# Design review: an antibody Fv against UPF0102 protein DK841_04195

Target, the bacterial UPF0102 protein DK841_04195: MNNREFGNKGEDLACEYLLKNGYEIVARNVHFSKLCEIDIIAKQKGKYIFIEVKTRKTNAFGTPMEAITAKKYQNIKTGVLSYVTEHKIKNFQIDAIGITIQPKLTIEHLRNI

Starting Fv: VH: QVQLQESGPGLVKPSETLSLTCTVSGFDVRGYFWHWVRQAPGKGLEWLGVIQNDLIVKYNTPFTSRLTISVDTSKNQFSLKLSSVTAADTAVYYCARLSWIDPDHWGQGTLVTVSS VL: EIVLTQSPDFQSVTPKEKVTITCRASQSVEIFLHWYQQKPDQSPKLLIKHATDLMSGIPSRFSGSGSGTDFTLTINSLEAEDAATYYCQQDDAYPYTFGQGTKLEIK

Modelled complex:
């Protein structure tokens, strides 16, 4: 048993949000390296969307973008660029989905971060 | 506008395979998480498993060796197969769209009796 | 697996009285606890999502409270049509589980 298996609740919620909004889910928990992983790869109208999911109990730290450190973002960007080069993907963007559980379940989707 | 309808045999002999299909109307079967839930006569609700396309499949622990849930995109259906059935598998079987975000949708349920 | 224990199993209630049904989870499910109503020969009907969120079309006499491990469904001023079996359900972790049910009858 590991934390990533128990952390998948937020990713499942994000998947449902994406499916509801017309995205196709391509893959989950994609490891680019030991230091870089993307939570969800989705596709909409030929565009690949690389999605980092952050789940928080409360909204004490604001938006999902505020939860992503500059170092974390650079690691994600480096991994995504390597992936799109390897898979010859020309049309892509990086998004974040923030999920806040209390006081009410809310989902915030920040496009093209 | 999503509608779910279970179909399949109402009577299955012990040791055989129970096979049910849920026909989805009003939405693409690839677009949601689809569940099977059953209820033995006079008993409570029991979650069996979930499928989202070919990416996510989860089964309730007692059923992992006997249960298969699958999607047929050409017919816009998802299905359940439960092998090696006994009288304990007699139940009303529901297909459902259980959602974290949206309201639920349930089929009407179909009674399957396991009897020799 | 997360066990949901409902109380009571059965209750016979006079119309217009308040009814309280409890659900206790064997471990925290945070807010991921939902309440269903099931009438004889019908599919379950979702009443309350995420412990407290009343579904559209459900009468305001129904309410839910709690988080973590202890949850309550309340029916203020019971109506005859509320005679049914009530289930709590969690989707915090696989496998999803239901409480054993609470049957309400009208005197």
């Amino acid at each position: 048993m590991n934390n990533r298996e128990f952390g998948n609740k937020g990713e499942d919620l994000a998947c449902e949000y994406l499916l509801k909004n017309g995205y196709e889910i391509v893959a989950r928990n994609v490891h680019f390296s030991k230091l870089c992983e993307i939570d969800i790869i989705a596709k909409q109208k030929g565009k690949y969307i690389f999605i980092e999911v952050k789940t928080r109990k409360t909204n004490a730290f604001g938006t999902p973008m505020e939860a992503i450190t500059a170092k974390k973002y650079q690691n994600i960007k480096t991994g995504v660029l390597s992936y799109v080069t390897e898979h010859k993907i020309k049309n892509f963007q990086i998004d974040a989905i923030g999920i806040t559980i209390q006081p009410k379940l809310t989902i915030e989707h920040l496009r093209n971060i | 506008q999503v509608q779910l309808q279970e179909s399949g045999p109402g009577l299955v002999k012990p040791s055989e395979t129970l096979s049910l299909t849920c026909t989805v109307s009003g939405f693409d079967v690839r677009g949601y998480f689809w569940h099977w839930v059953r209820q033995a006569p006079g008993k409570g609700l029991e979650w069996l498993g979930v499928i989202q396309n070919d990416l996510i499949v989860k089964y309730n622990t007692p059923f992992t060796s006997r249960l298969t849930i699958s999607v047929d995109t050409s017919k816009n259906q998802f299905s359940l197969k439960l092998s090696s059935v006994t009288a304990a598998d007699t139940a009303v079987y529901y297909c459902a769209r259980l959602s974290w975000i949206d309201p639920d949708h349930w089929g009407q349920g179909t009674l399957v009796t396991v009897s020799s | 697996e997360i066990v949901l224990t409902q109380s009571p199993d059965f209750q016979s209630v006079t119309p217009k009285e308040k009814v309280t049904i409890t659900c206790r989870a064997s471990q925290s499910v945070e807010i991921f606890l939902h309440w269903y109503q099931q009438k004889p020969d019908q599919s379950p009907k979702l009443l309350i999502k995420h412990a407290t969120d009343l579904m559209s079309g459900i009468p305001s006499r129904f309410s839910g409270s709690g988080s973590g491990t202890d949850f309550t469904l309340t029916i203020n001023s019971l109506e005859a049509e509320d005679a049914a079996t009530y289930y709590c359900q969690q989707d915090d972790a696989y496998p999803y589980t239901f409480g054993q049910g609470t049957k309400l009858e009208i005197k």

The site centred on a target helix carrying the charged residues Lys9, Asp12, Glu16 and Lys20 among Leu13, Cys15, Tyr17 and Leu19. Strand residues Ile25 to Arg28 formed one flank, and hydrophobic Ile101, Leu105 and Ile107 formed the other.

All structures were computer models, and every effect on binding was predicted from them rather than measured. Binder residues are marked HC (heavy chain) or LC (light chain), and unmarked residues belong to the target. Numbering is sequential along each chain. Each variant was compared with its parent, the best design at that point.

## HC CDR3 and the hydrophobic flank

The HC D102Y variant was predicted to engage the target less strongly than the parent did. HC Asp102 had formed a salt bridge with Lys20 while lying close to the like-charged Glu16. Tyrosine packed against both but could not form the ion pair, and LC Phe32 lost contact with Leu105. The salt bridge was probably worth more than relief from the repulsion, and aspartate was kept.

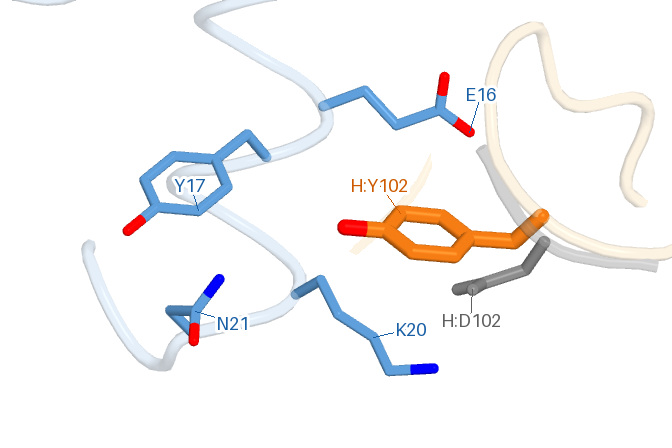
HC D102Y, with the old side chain in gray, the new one in orange, and target Glu16, Tyr17, Lys20 and Asn21 in blue. Dashes in these pictures mark polar contacts in a single prediction; the discussion ignores those that don't recur across predictions.

Variant LC H50I, modelled against the target, showed a loss in affinity. The CDR2 histidine had rested against Leu105, which isoleucine only grazed, and HC Ile101 also lost its packing on Ile107. A more hydrophobic side chain apparently could not replace the fit of the flat ring, so histidine stayed.

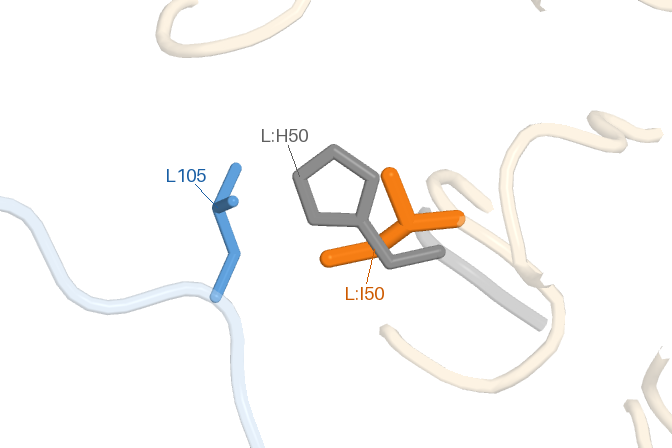
LC H50I beside target Leu105.

HC D102S greatly weakened predicted binding and was dropped. The variant could not be placed reliably on the target, so its contacts were unknown. Serine is short and neutral, and losing the salt bridge to Lys20 was a plausible cause shared with the tyrosine variant. Tyrosine may have recovered part of that loss through packing.

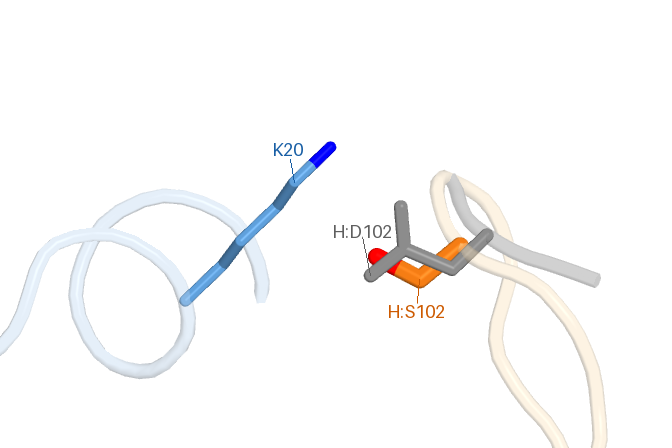
HC D102S beside target Lys20.

Introduced into this binder, LC F32V was a large setback for predicted binding. The CDR1 phenylalanine had spanned Lys9 and Leu13 on the helix and Ile101 and Leu105 in the neighbouring loop. No dependable model of the valine complex emerged, but so short a side chain was unlikely to bridge both surfaces. Phenylalanine was retained.

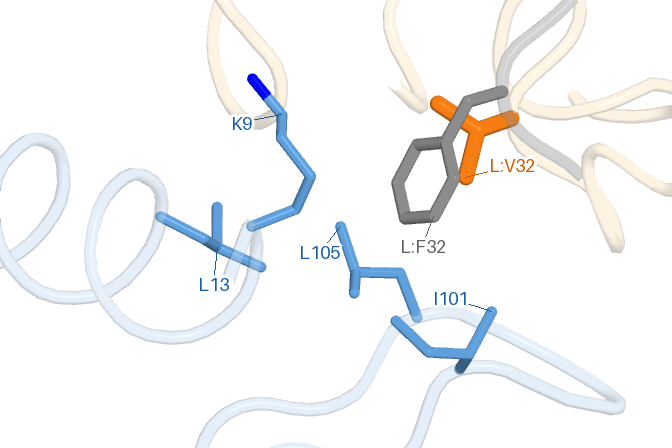
LC F32V among target Lys9, Leu13, Ile101 and Leu105.

For this binder, HC I101L helped predicted binding, and the variant became the parent. Leucine preserved the packing on Glu16, Tyr17 and Ile107 and added a backbone hydrogen bond to Glu16, although LC His50 came away from Leu105. Moving the side-chain branch farther from the backbone may have let CDR3 settle better against the helix.

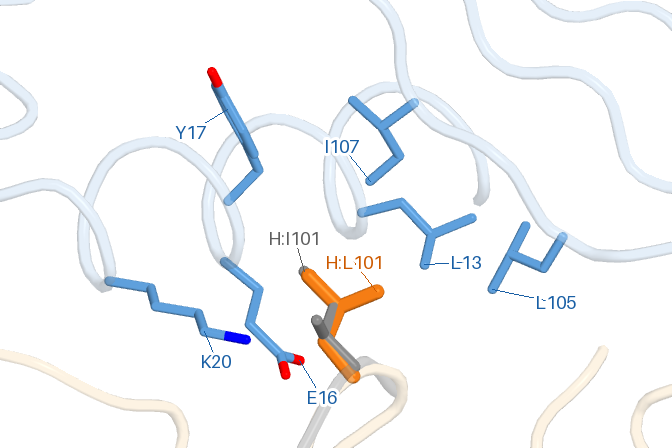
HC I101L with target Leu13, Glu16, Tyr17, Lys20, Leu105 and Ile107.

The binder bearing HC L101N + LC D92Y performed about like the parent in the predictions and was not adopted. Asparagine gave up leucine's packing and backbone hydrogen bond, barely reaching Glu16 and Lys20. In LC CDR3, tyrosine lay against Glu5, Phe6 and Lys9, where aspartate had only brushed Lys9. Elsewhere, HC Tyr32 met Lys20, LC Gln27 hydrogen-bonded to Glu5, and LC Glu30 shifted from target Ile101 to Phe6. A light-chain gain may have offset a heavy-chain loss, but neither mutation was tested alone.

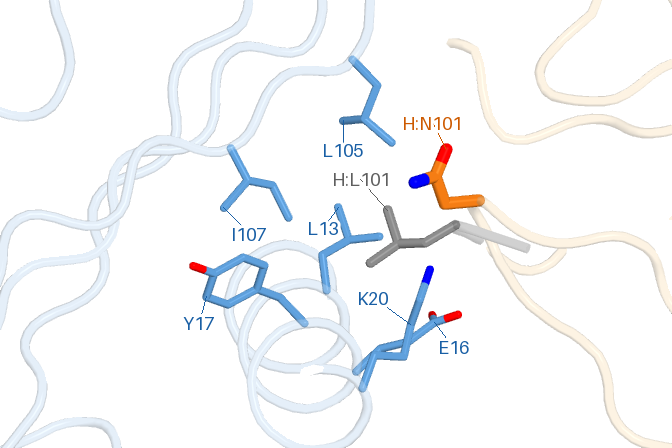
HC L101N with nearby target residues, including Glu16, Tyr17, Lys20 and Ile107.

The LC F32R variant was predicted to engage the target far less strongly than the parent did, and was discarded. In this parent the ring packed on Lys9, Ile101 and Leu105, whereas arginine left the binding geometry unresolved. A positive charge would be expected to sit badly between a lysine and hydrophobic residues. Together with the valine result, this suggested that the position needed both bulk and nonpolar character.

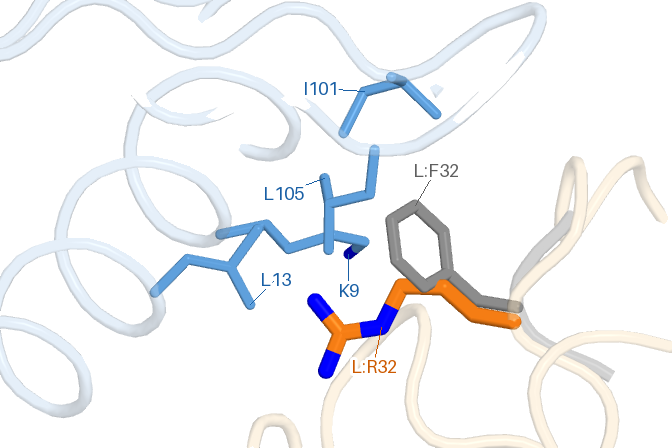
LC F32R among target Lys9, Leu13, Ile101 and Leu105.

## The strand flank and the rim of the site

Variant HC L55V + LC D92F showed a computed gain in affinity, and both mutations were carried forward. In HC CDR2, valine kept leucine's contact with Ile25 and added Val26. LC Phe92 replaced a glancing contact with Lys9 by packing on Glu5, Phe6 and Lys9, as tyrosine had. HC Leu101 also reached Lys20 and LC Glu30 again traded target Ile101 for Phe6, while HC Phe33 lost Glu16. An aromatic ring seemed to suit the start of the helix, though the gain could not be assigned to either mutation.

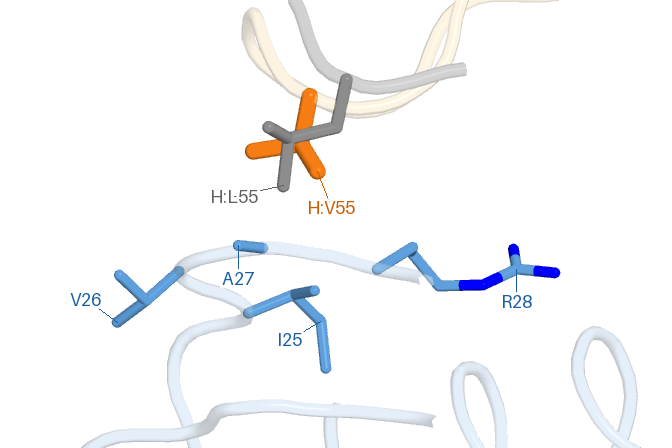
HC L55V beside target Ile25, Val26, Ala27 and Arg28.

HC Y32H improved predicted binding and joined the parent. The CDR1 tyrosine had made only marginal contact with Leu19, whereas histidine packed against Glu16. HC Leu101 gave up its packing on Lys20. The smaller polar ring probably fitted better beside the acidic side chain, although no salt bridge or hydrogen bond appeared.

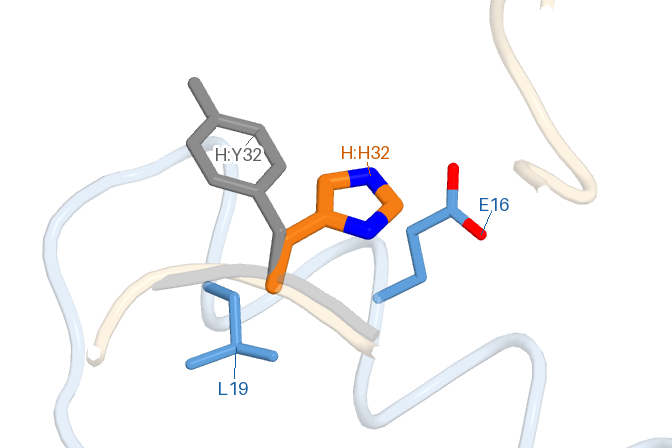
HC Y32H with target Glu16 and Leu19.

Introduced together, HC I56D + HC L101W were a setback for predicted binding, and neither was kept. Aspartate exchanged isoleucine's packing on Arg28 for a salt bridge, but brought its charge close to Asp12. Tryptophan retained the Glu16 and Ile107 contacts, lost Tyr17, packed on Leu13 and Leu105, and hydrogen-bonded to the Leu13 backbone. HC His32 gained a hydrogen bond to Glu16 and LC Phe32 regained Leu105, while HC Val55 lost both Ile25 and Val26. Repulsion and lost strand packing may have outweighed the new contacts, but a poor fit of the larger ring could not be excluded.

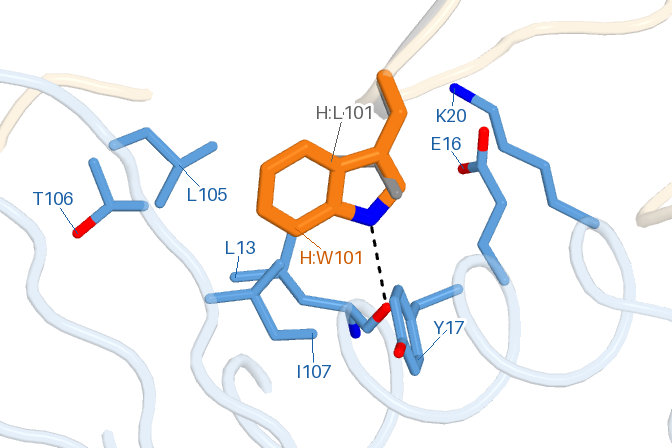
HC L101W with nearby target residues, including Leu13, Glu16, Tyr17, Leu105 and Ile107.

For this binder, LC A93S was roughly neutral for predicted binding, so alanine stayed. Both residues packed on Glu5, and the added hydroxyl made no hydrogen bond to the target. Neighbouring LC Tyr94 lost its packing on Asp12 at no evident cost.

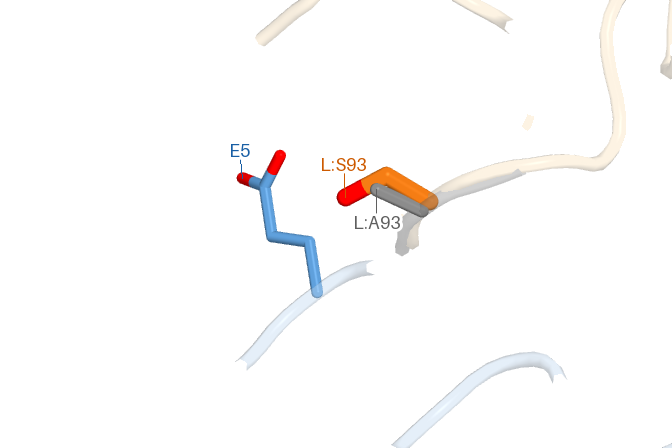
LC A93S beside target Glu5.

## The charged face of the helix

The binder bearing HC W100S + LC M55E outperformed the parent in predicted binding and replaced it. Serine shed tryptophan's packing on Lys9, Asp12, Leu13 and Glu16 but kept the backbone hydrogen bond to Glu16, and HC Leu101 gained a backbone hydrogen bond to Lys20. Neither methionine nor glutamate at LC 55 made a lasting contact with the target. The contacts did not fully explain the gain. Removing a bulky ring from a charged surface may have helped, or the glutamate may have acted indirectly.

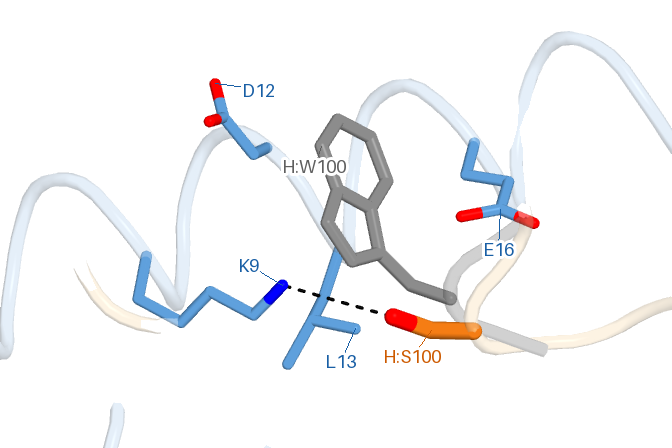
HC W100S facing target Lys9, Asp12, Leu13 and Glu16.

The HC S100H variant was predicted to engage the target about as strongly as the parent did, and serine remained. Histidine added a hydrogen bond to Lys9 and packing on Lys9 and Leu13, perhaps offset by the cost of burying polar groups. The backbone bond to Glu16 persisted with tryptophan, serine and histidine alike, and may have mattered more here than side-chain contacts.

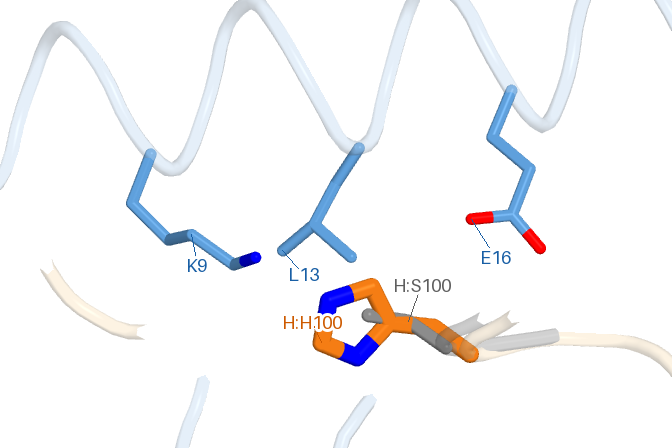
HC S100H facing target Lys9, Leu13 and Glu16.

Variant HC F33R, modelled against the target, lost affinity and was set aside. Phenylalanine had covered Cys15, Glu16 and Leu19. Arginine instead packed on Asp12 and formed salt bridges with Asp12 and Glu16, but approached the positive Arg28. HC His32 lost its packing on Glu16, and HC Leu101 its backbone bond to that residue. Those losses and the missing nonpolar cover apparently outweighed the ion pairs, even though HC Val55 reached Arg28, LC Phe32 reached Leu105, and HC Asp102 no longer lay close to Glu16.

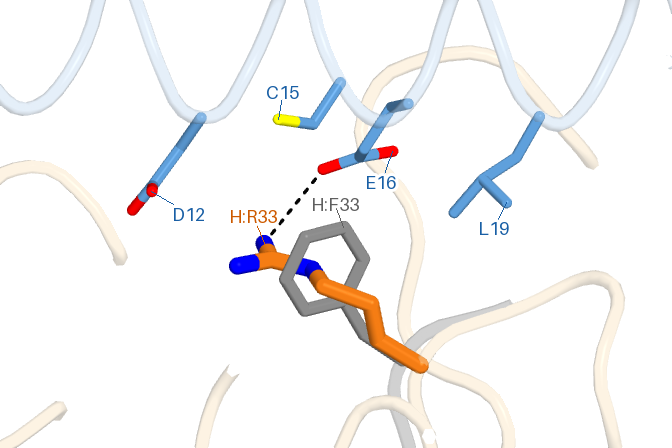
HC F33R with target Asp12, Cys15, Glu16 and Leu19.

HC Q52R + LC D91Y greatly weakened predicted binding, leaving the parent unchanged. Arginine extended glutamine's packing on Leu19 to Cys15 and Ile25, while HC Val55 lost Ile25. Tyrosine kept the backbone hydrogen bond to Lys9 but removed the salt bridge that LC Asp91 had made with it. The hydrogen bonds from the HC Leu101 backbone to Lys20 and from LC Tyr94 to Asp12 also disappeared, though LC His50 regained Leu105. Losing the ion pair with Lys9 was a plausible cause, but the two mutations were not separated.

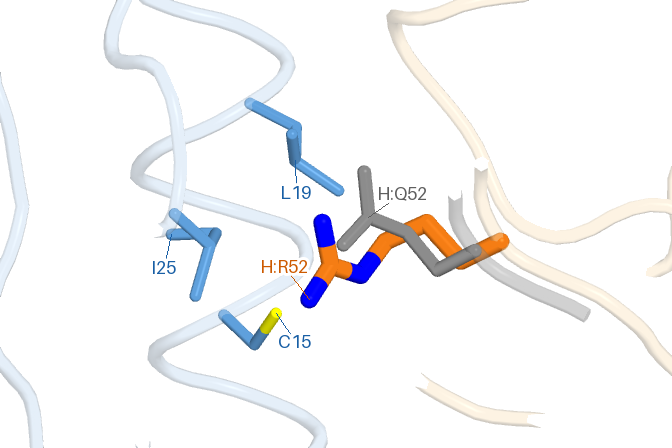
HC Q52R with target Cys15, Leu19 and Ile25.

## The whole interface

The best design carried HC Y32H + L55V + W100S + I101L and LC M55E + D92F, and was predicted to bind far better than the starting Fv. Its interface was modelled with confidence.

Final Fv: VH: QVQLQESGPGLVKPSETLSLTCTVSGFDVRGHFWHWVRQAPGKGLEWLGVIQNDVIVKYNTPFTSRLTISVDTSKNQFSLKLSSVTAADTAVYYCARLSSLDPDHWGQGTLVTVSS VL: EIVLTQSPDFQSVTPKEKVTITCRASQSVEIFLHWYQQKPDQSPKLLIKHATDLESGIPSRFSGSGSGTDFTLTINSLEAEDAATYYCQQDFAYPYTFGQGTKLEIK

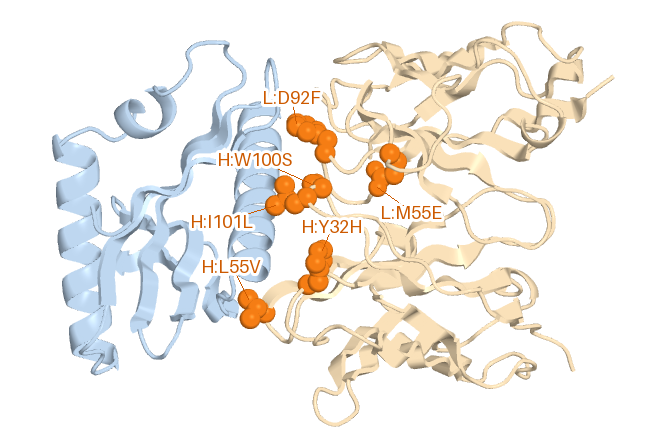
The final complex, with the target in pale blue, the binder in pale orange, and side chains that differ from the start as orange spheres.

Along the helix, the predictions favored acidic partners for the lysines: HC Asp102 for Lys20 and, on less direct evidence, LC Asp91 for Lys9. Glu16 was held by hydrogen bonds from HC Ser99 and the backbone of HC 100 and 101, with HC His32 packed alongside. Leucine was the preferred residue at HC 101, against Tyr17 and Ile107, while a small serine sufficed at HC 100.

The nonpolar patches favored phenylalanine at HC 33, over Cys15 and Leu19, and at LC 32, between the helix and the Ile101 loop. Histidine fared better than isoleucine at LC 50. Paired mutations gave more tentative support to an aromatic ring at LC 92, near Phe6, and to aliphatic residues at HC 55 and 56, along the strand.

The predictions argued against removing either lysine's acidic partner, shrinking LC Phe32, or putting arginine in place of LC Phe32 or HC Phe33. Extra contacts from larger or charged side chains did not pay when those ion pairs or that aromatic packing were lost in exchange.